# Antibody variants against an NADH:ubiquinone oxidoreductase subunit

The target is the NADH:ubiquinone oxidoreductase 24 kD subunit from Halobacteroidaceae: MNEITVCVGSSCHLKGAPQIIKKLKKLVRRYDLETEVNLSASFCLGCCTEGVIVKFDEEIITNVSPDNIVDIFYSQLEGEI

The starting Fv, numbered sequentially along its heavy chain (HC) and light chain (LC), is: VH: QVQLQESGPGLVKPSETLSLTCTVSGFSVSDGVWHWVRQAPGKGLEWLGVINNKGETRYNTPFTSRLTISVDTSKNQFSLKLSSVTAADTAVYYCARAESLAFGHWGQGTLVTVSS VL: EIVLTQSPDFQSVTPKEKVTITCRASQSVSGLLHWYQQKPDQSPKLLIKHVNSLQSGIPSRFSGSGSGTDFTLTINSLEAEDAATYYCQQTKRYPYTFGQGTKLEIK

Computed backbone of the complex, before any changes:
């Protein structure tokens, strides 16, 4: 896991993208991943019709919310060997 | 409710292969991250290795040449094989599921004795 | 490899007293430090994950603290059922490692 990109378009903003970014920054800092993970934002990751879109490396995750992003983050870490 | 249960022979002869299976119920083995841990009698816990949801494995350094962890999705099981065993491999073997990197679910453990 | 050193190795304790068990890591494990309880002839049981997150069903007399390399498990007002061996574990770097264990007995 080297890149995390959060969609920040106006629709995603209303669906919780700022809170998702805040939680991801906290997790990256807590686990000392600032030098290994590039957390960024993008205005165009696709259509935000089903919650916030977050990209982990080459994997696009839809229906992301502040309520499930922490679990999604741990799932990505557990998949790293 | 996730449950794990180890199974396999309790007695293995030196130089042979120790083979154990962990049967998973209440959860799909293809969705989890699965670990093996062992404990020699009267001793502490020793992490052996992991298999992730992509089938990738990592083994503790002393075991890299002898240990194989695999998954059988049709039986909802994951397995351990440890080749060329000696008396030093006598231990209780546990399977475990990681959740948020911590091991929240453990099997009951199975004693494997390596003896002639 | 990250070595976890627990202290003490053994402690005999009177019920209702406070118990403190320490875990020192040979290098930083950040917040990826977990505590397990193991009673005789039982599998380990997760008490606390990520330093201080108490697991569901674990009594509130258990707490965890620390950061970086120095961590503490605290049992406020020990009960007879708490007689067990306690292990810390790091999951920051492979290989994952456990502390050597701390055995608590009830006096």
């Amino acid at each position: 896991m080297n890149e995390i990109t959060v969609c920040v378009g106006s629709s995603c903003h209303l669906k919780g993208a700022p809170q998702i970014i805040k939680k991801l920054k906290k997790l990256v800092r807590r686990y000392d991943l600032e030098t290994e993970v590039n957390l960024s934002a993008s205005f165009c990751l696709g259509c935000c019709t089903e919650g916030v879109i977050v990209k982990f490396d080459e994997e696009i995750i839809t229906n992301v919310s502040p309520d499930n992003i922490v679990d999604i983050f741990y799932s990505q870490l557990e998949g790293e060997i | 409710q996730v449950q794990l249960q180890e199974s396999g022979p309790g007695l293995v002869k030196p130089s042979e292969t120790l083979s154990l299976t962990c049967t998973v119920s209440g959860f799909s083995v293809s969705d989890g991250v699965w670990h093996w841990v062992r404990q020699a009698p009267g001793k502490g816990l020793e992490w052996l290795g992991v298999i992730n949801n992509k089938g990738e494995t990592r083994y503790n350094t002393p075991f890299t040449s002898r240990l194989t962890i695999s998954v059988d999705t049709s039986k909802n099981q994951f397995s351990l094989k440890l080749s060329s065993v000696t008396a030093a491999d006598t231990a209780v073997y546990y399977c475990a599921r990681a959740e948020s990197l911590a091991f929240g679910h453990w099997g009951q453990g199975t004693l494997v004795t390596v003896s002639s | 490899e990250i070595v976890l050193t627990q202290s003490p190795d053994f402690q005999s304790v009177t019920p209702k007293e406070k118990v403190t068990i320490t875990c020192r890591a040979s290098q930083s494990v950040s917040g990826l430090l977990h505590w397990y309880q193991q009673k005789p002839d039982q599998s380990p049981k997760l008490l606390i994950k990520h330093v201080n997150s108490l697991q569901s069903g674990i009594p509130s007399r258990f707490s965890g603290s620390g950061s970086g390399t120095d961590f503490t498990l605290t049992i406020n007002s020990l009960e007879a059922e708490d007689a067990a061996t306690y292990y810390c574990q790091q999951t920051k770097r492979y290989p994952y490692t456990f502390g050597q264990g701390t055995k608590l007995e009830i006096k």

All structures and binding outcomes described here come from computation, and none has been measured.

## 1. HC E99N

The first candidate carries HC E99N, replacing a CDR-H3 glutamate that only grazes target E78. It is predicted to bind more weakly than the start, which remains the incumbent. No reliable pose emerges, and so marginal an original contact does not explain the loss.

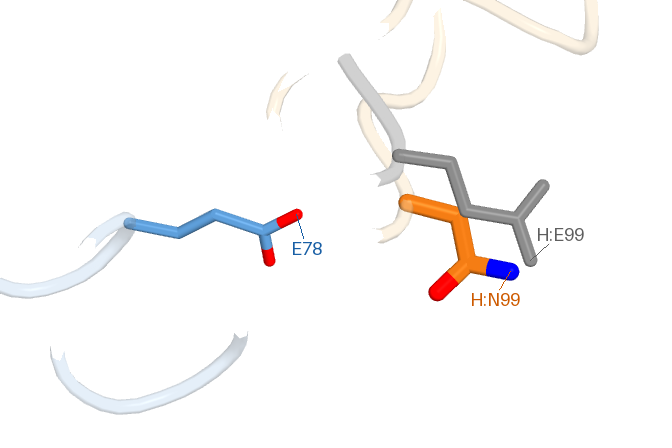
HC E99N beside target E78, with the old side chain in gray, the new one in orange and target residues in blue. Here and below, any dashes link polar atoms that lie close in one sampled model; some don't hold up in repeat predictions, and the text doesn't count them.

## 2. HC S100Y and L101Y

HC S100Y and L101Y alter two residues whose backbones hydrogen-bond to target E78. The serine also rests on target Y74, and the leucine on L77 and E78. This candidate is expected to be a weaker binder and cannot be placed with confidence. Two bulky rings may crowd the site, though neither can be blamed alone.

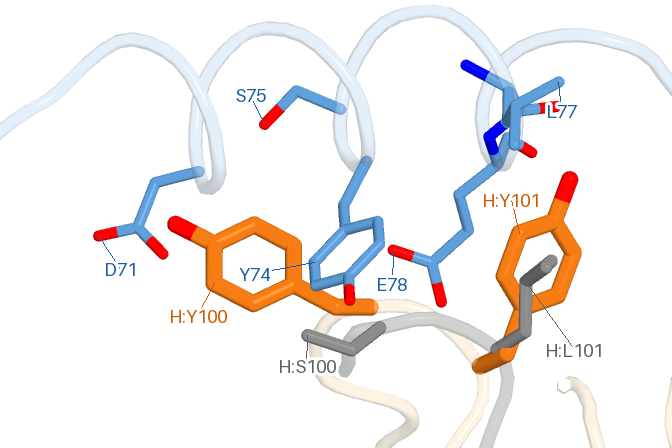
HC S100Y and L101Y with target D71, Y74, S75, L77 and E78.

## 3. HC S100H

HC S100H changes only the serine lying against target Y74. The candidate is predicted to bind more tightly and becomes the incumbent. Histidine keeps that packing and the backbone bond to target E78, although LC H50 loses its hydrogen bond to Y74. The imidazole plausibly offers the tyrosine a broader surface while remaining polar.

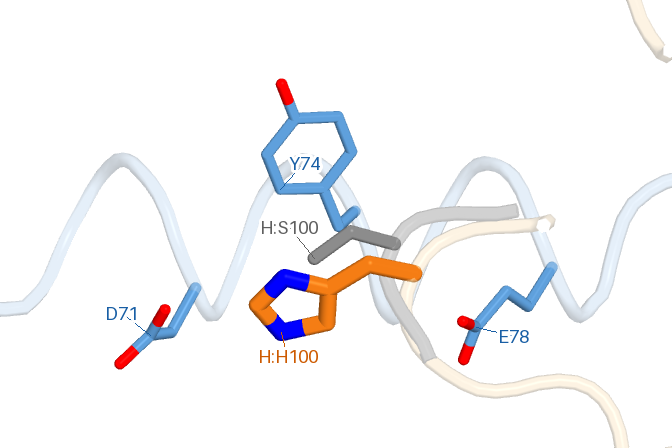
HC S100H among target D71, Y74 and E78.

## 4. HC E99R

HC E99R reverses the charge of the glutamate that skims target E78. A weaker binder is expected, and its pose is uncertain. Attraction to the nearby acid would suggest the opposite result, so the glutamate may matter indirectly, perhaps by shaping CDR-H3.

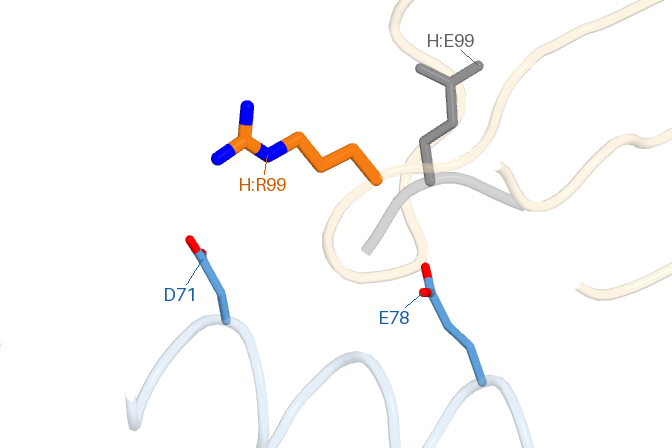
HC E99R near target D71 and E78.

## 5. HC N52V

In CDR-H2, HC N52V replaces an asparagine that hydrogen-bonds to the backbone of target G79 and lies against G79 and I81. The candidate is predicted to bind more weakly, with no dependable pose. Valine's side chain cannot form hydrogen bonds, which probably makes it a poor partner for exposed loop backbone.

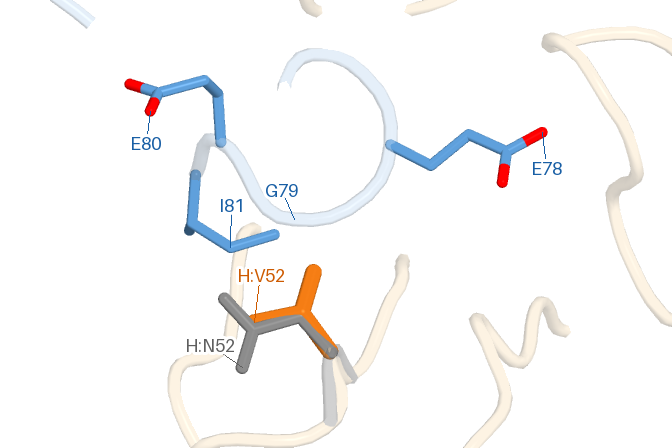
HC N52V laid onto the incumbent's pose, with target E78, G79, E80 and I81.

## 6. HC H100L

HC H100L puts an aliphatic side chain where histidine meets target Y74 and bonds through its backbone to E78. This is expected to be a far weaker binder. No trustworthy pose is available, but the result suggests that hydrophobic bulk cannot substitute for histidine's flat shape or polarity.

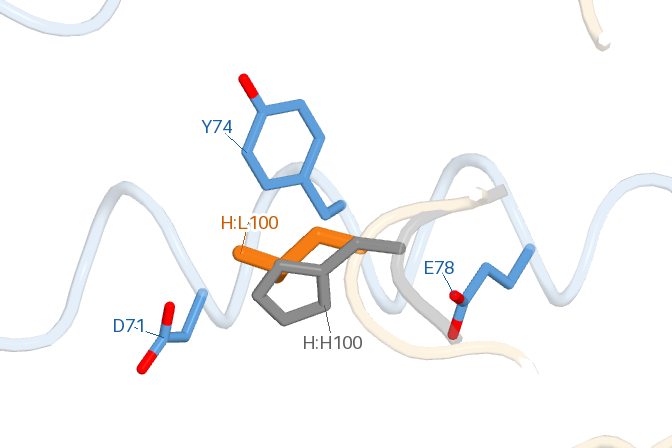
HC H100L with target D71, Y74 and E78.

## 7. LC S30I

LC S30I replaces a CDR-L1 serine that touches target Y31 and hydrogen-bonds to target D32. The candidate is predicted to bind much more weakly, and its placement is unresolved. A branched hydrocarbon would likely deprive the aspartate of a partner while crowding a polar site.

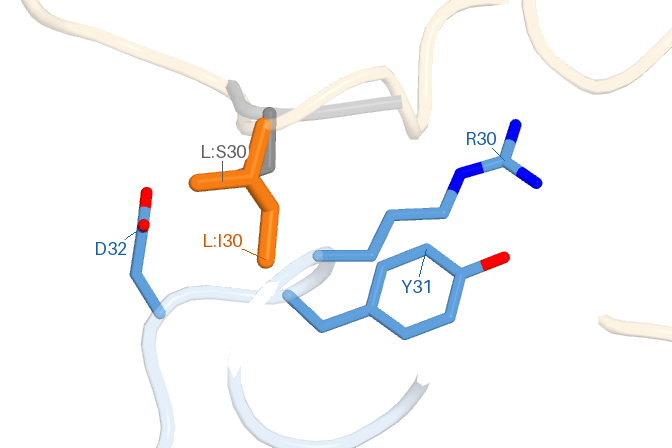
LC S30I superposed on the incumbent's pose, beside target R30, Y31 and D32.

## 8. LC K92R and Y94W

LC K92R and Y94W enlarge two CDR-L3 residues: a lysine bonded to the backbone of target Y31 and a tyrosine resting on target I81. Together they are expected to give a weaker binder. Either larger group might fit poorly, but the mutations are not separated and no convincing pose indicates the cause.

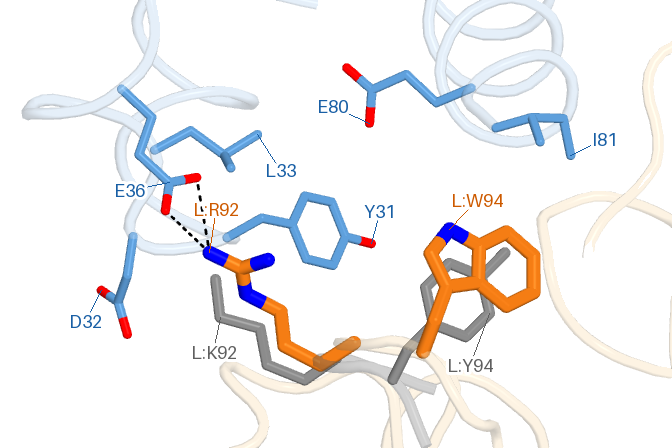
LC K92R and Y94W with target Y31, D32, L33, E36, E80 and I81.

## 9. HC H100K and LC S28H

HC H100K replaces the histidine against target Y74, while LC S28H replaces a serine that scarcely reaches target D32. The candidate is predicted to bind more weakly. Lysine retains the Y74 packing and the backbone bond to target E78, LC H28 finds no lasting partner, and HC R58 gains a bond to the backbone of target I81. Losing the ring at HC 100 may be responsible, although the pairing leaves this open.

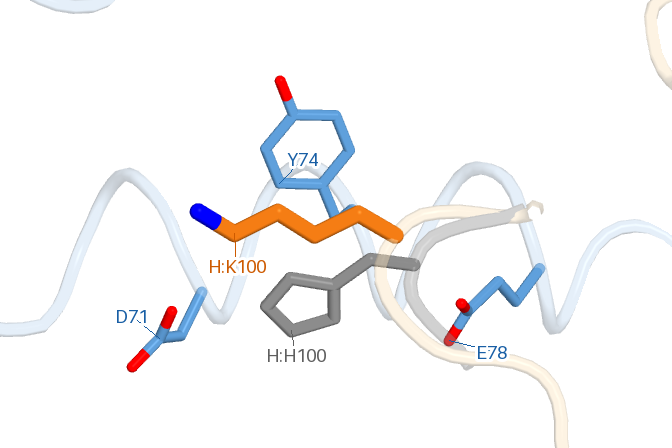
HC H100K alongside target D71, Y74 and E78.

## 10. LC Y94L

LC Y94L exchanges the tyrosine on target I81 for leucine. Predicted binding is essentially unchanged, so the incumbent stays. Leucine still contacts I81, and hydrogen bonds appear from the HC E99 backbone to target E78 and from LC H50 to target Y74. Covering the isoleucine apparently does not require an aromatic ring.

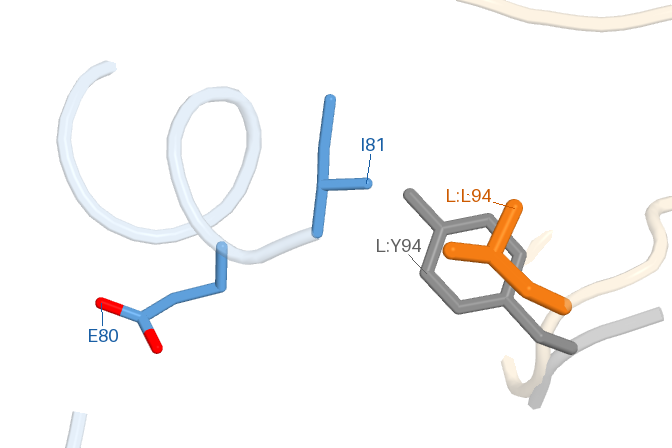
LC Y94L next to target E80 and I81.

## 11. HC R58K

HC R58K substitutes lysine for an arginine lying along target I81. The candidate is expected to bind about as tightly as the incumbent and is not carried forward. Lysine makes the same contact, suggesting that either long, basic side chain serves.

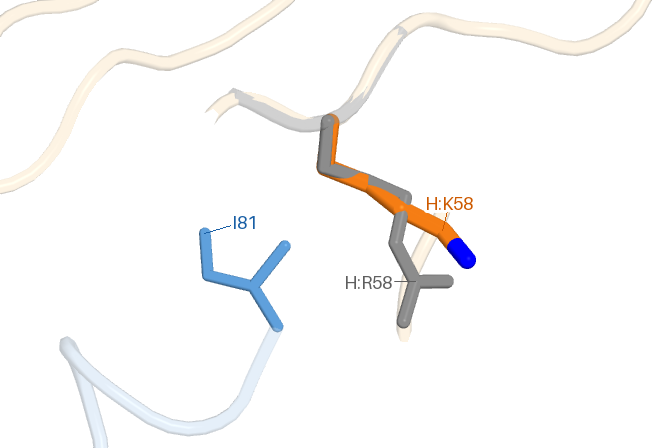
HC R58K at target I81, with the incumbent laid onto the candidate's pose.

## 12. LC G31H and L32F

LC G31H and L32F change a glycine that only brushes target Y31 and a leucine that sits against it. This candidate is predicted to bind far more tightly, and both mutations enter the incumbent.

LC H31 packs against target R30 and Y31 and hydrogen-bonds to the R30 backbone, while LC F32 spans target Y31 and L77. Nearby, LC S30 gains a bond to the backbone of target Y31, and LC N52 gains one to target R30. The rings probably fill space along the two helical segments, though their individual shares are unknown.

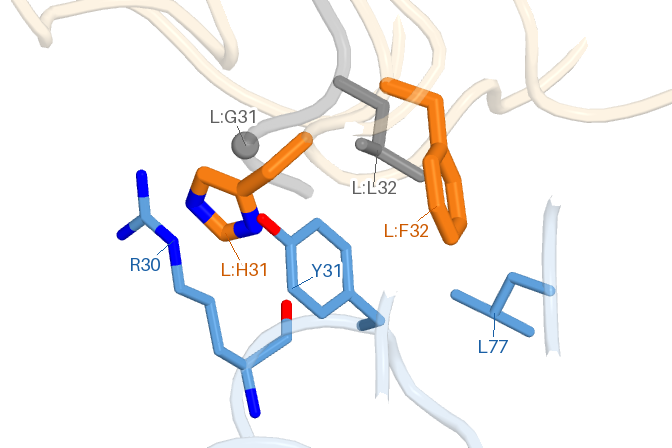
LC G31H and L32F with target R30, Y31 and L77.

## 13. HC L101N

HC L101N places a similarly sized amide where leucine lies against target L77 and E78. The expected result is a much weaker binder. Asparagine keeps the backbone bond and packing with E78 but loses L77, and HC A98 no longer touches E78. Nonpolar contact with the target leucine therefore appears important.

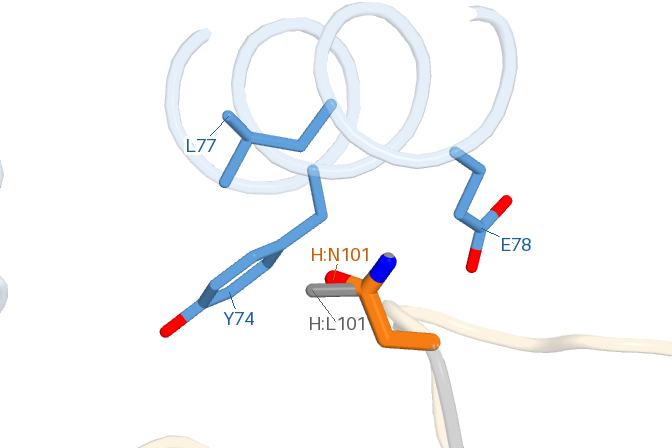
HC L101N among target Y74, L77 and E78.

## 14. HC N53R

HC N53R lengthens a CDR-H2 residue that has no consistent contact with the target. Predicted to bind more tightly, the candidate becomes the incumbent. Arginine forms a salt bridge with target E78, and its reach and charge probably account for the gain. Elsewhere, LC Y94 gains a bond to the backbone of target E80, while HC V50 leaves target I81 and HC K54 loses a salt bridge with target E59.

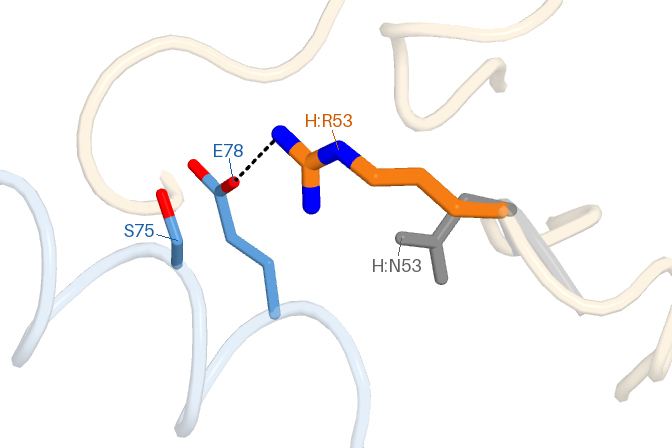
HC N53R near target S75 and E78.

## 15. HC V33H

In CDR-H1, HC V33H replaces a valine that rests on target E78. The candidate is expected to be a weaker binder. Histidine keeps that contact and adds hydrogen bonds to the side chain and backbone of target S75. HC N52 also regains target G79 and HC K54 regains target E59, but the bridge from HC R53 to E78 disappears, a loss that may outweigh these additions.

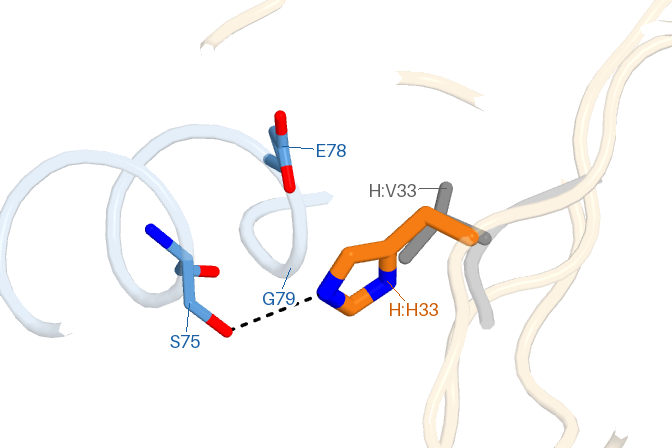
HC V33H with target S75, E78 and G79.

## 16. LC H50F and N52Q

LC H50F and N52Q both lie in CDR-L2. The histidine contacts target Y31 and Y74, hydrogen-bonding to Y31 and, through its backbone, to target R30; the asparagine also bonds to R30. The candidate is predicted to bind far more weakly.

Phenylalanine preserves the packing and backbone bond but cannot bond to Y31, and glutamine hardly meets R30. HC A98 also loses target E78, and LC S30 loses a bond to the R30 backbone. A disrupted polar network is the likely cause, with neither mutation isolated.

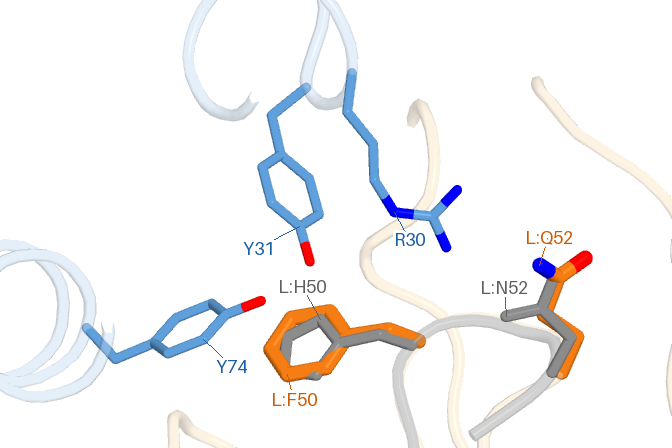
LC H50F and N52Q beside target R30, Y31 and Y74.

## 17. HC L101Q

HC L101Q puts a longer amide in place of the leucine on target L77 and E78. A far weaker binder is expected. Like asparagine, glutamine keeps the E78 interactions and loses L77; HC E56 also parts from target I81. Extra length seemingly cannot make up for a polar tip.

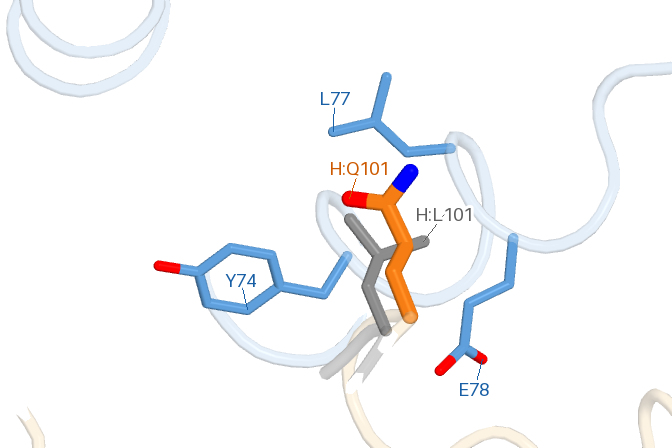
HC L101Q with target Y74, L77 and E78.

## The final design and what the target favors

The best design overall is candidate 14, which combines HC N53R and S100H with LC G31H and L32F. It has a confidently modelled interface and is predicted to bind far more tightly than the start.

Its sequence is: VH: QVQLQESGPGLVKPSETLSLTCTVSGFSVSDGVWHWVRQAPGKGLEWLGVINRKGETRYNTPFTSRLTISVDTSKNQFSLKLSSVTAADTAVYYCARAEHLAFGHWGQGTLVTVSS VL: EIVLTQSPDFQSVTPKEKVTITCRASQSVSHFLHWYQQKPDQSPKLLIKHVNSLQSGIPSRFSGSGSGTDFTLTINSLEAEDAATYYCQQTKRYPYTFGQGTKLEIK

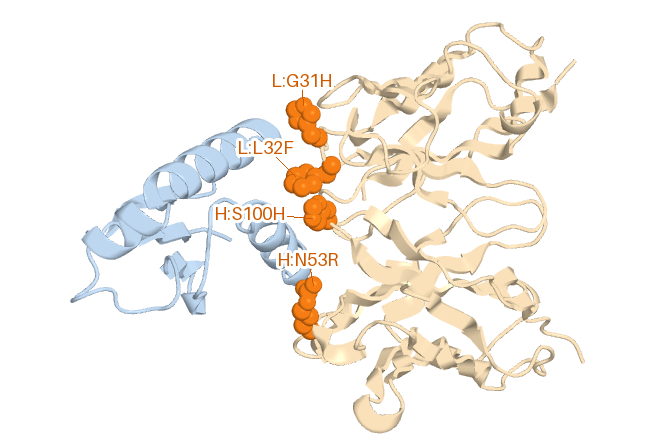
The final complex, with the target in pale blue, the binder in pale orange and side chains that differ from the start as orange spheres.

Along the target helix bearing Y74, L77 and E78, the predictions favor a polar ring at HC 100 and a nonpolar leucine at HC 101, both bonded through their backbones to E78. In the final model, HC H100 also hydrogen-bonds to target D71. A long cation at HC 53 complements E78, with a compact valine beside it at HC 33.

Around target R30, Y31 and D32, they favor a small hydroxyl at LC 30, the histidine and phenylalanine pair at LC 31 and 32, and the hydrogen-bonding pair LC H50 and N52. At the target's terminal loop, asparagine is preferred at HC 52, whereas the contacts with I81 tolerate lysine at HC 58 or leucine at LC 94.

The predictions disfavor amides at HC 101, aliphatic replacements at HC 52, HC 100 or LC 30, and asparagine or arginine at HC 99. Paired enlargements at HC 100 and 101 or at LC 92 and 94 also fare poorly, as does adding hydrogen bonds at the expense of the salt bridge to target E78.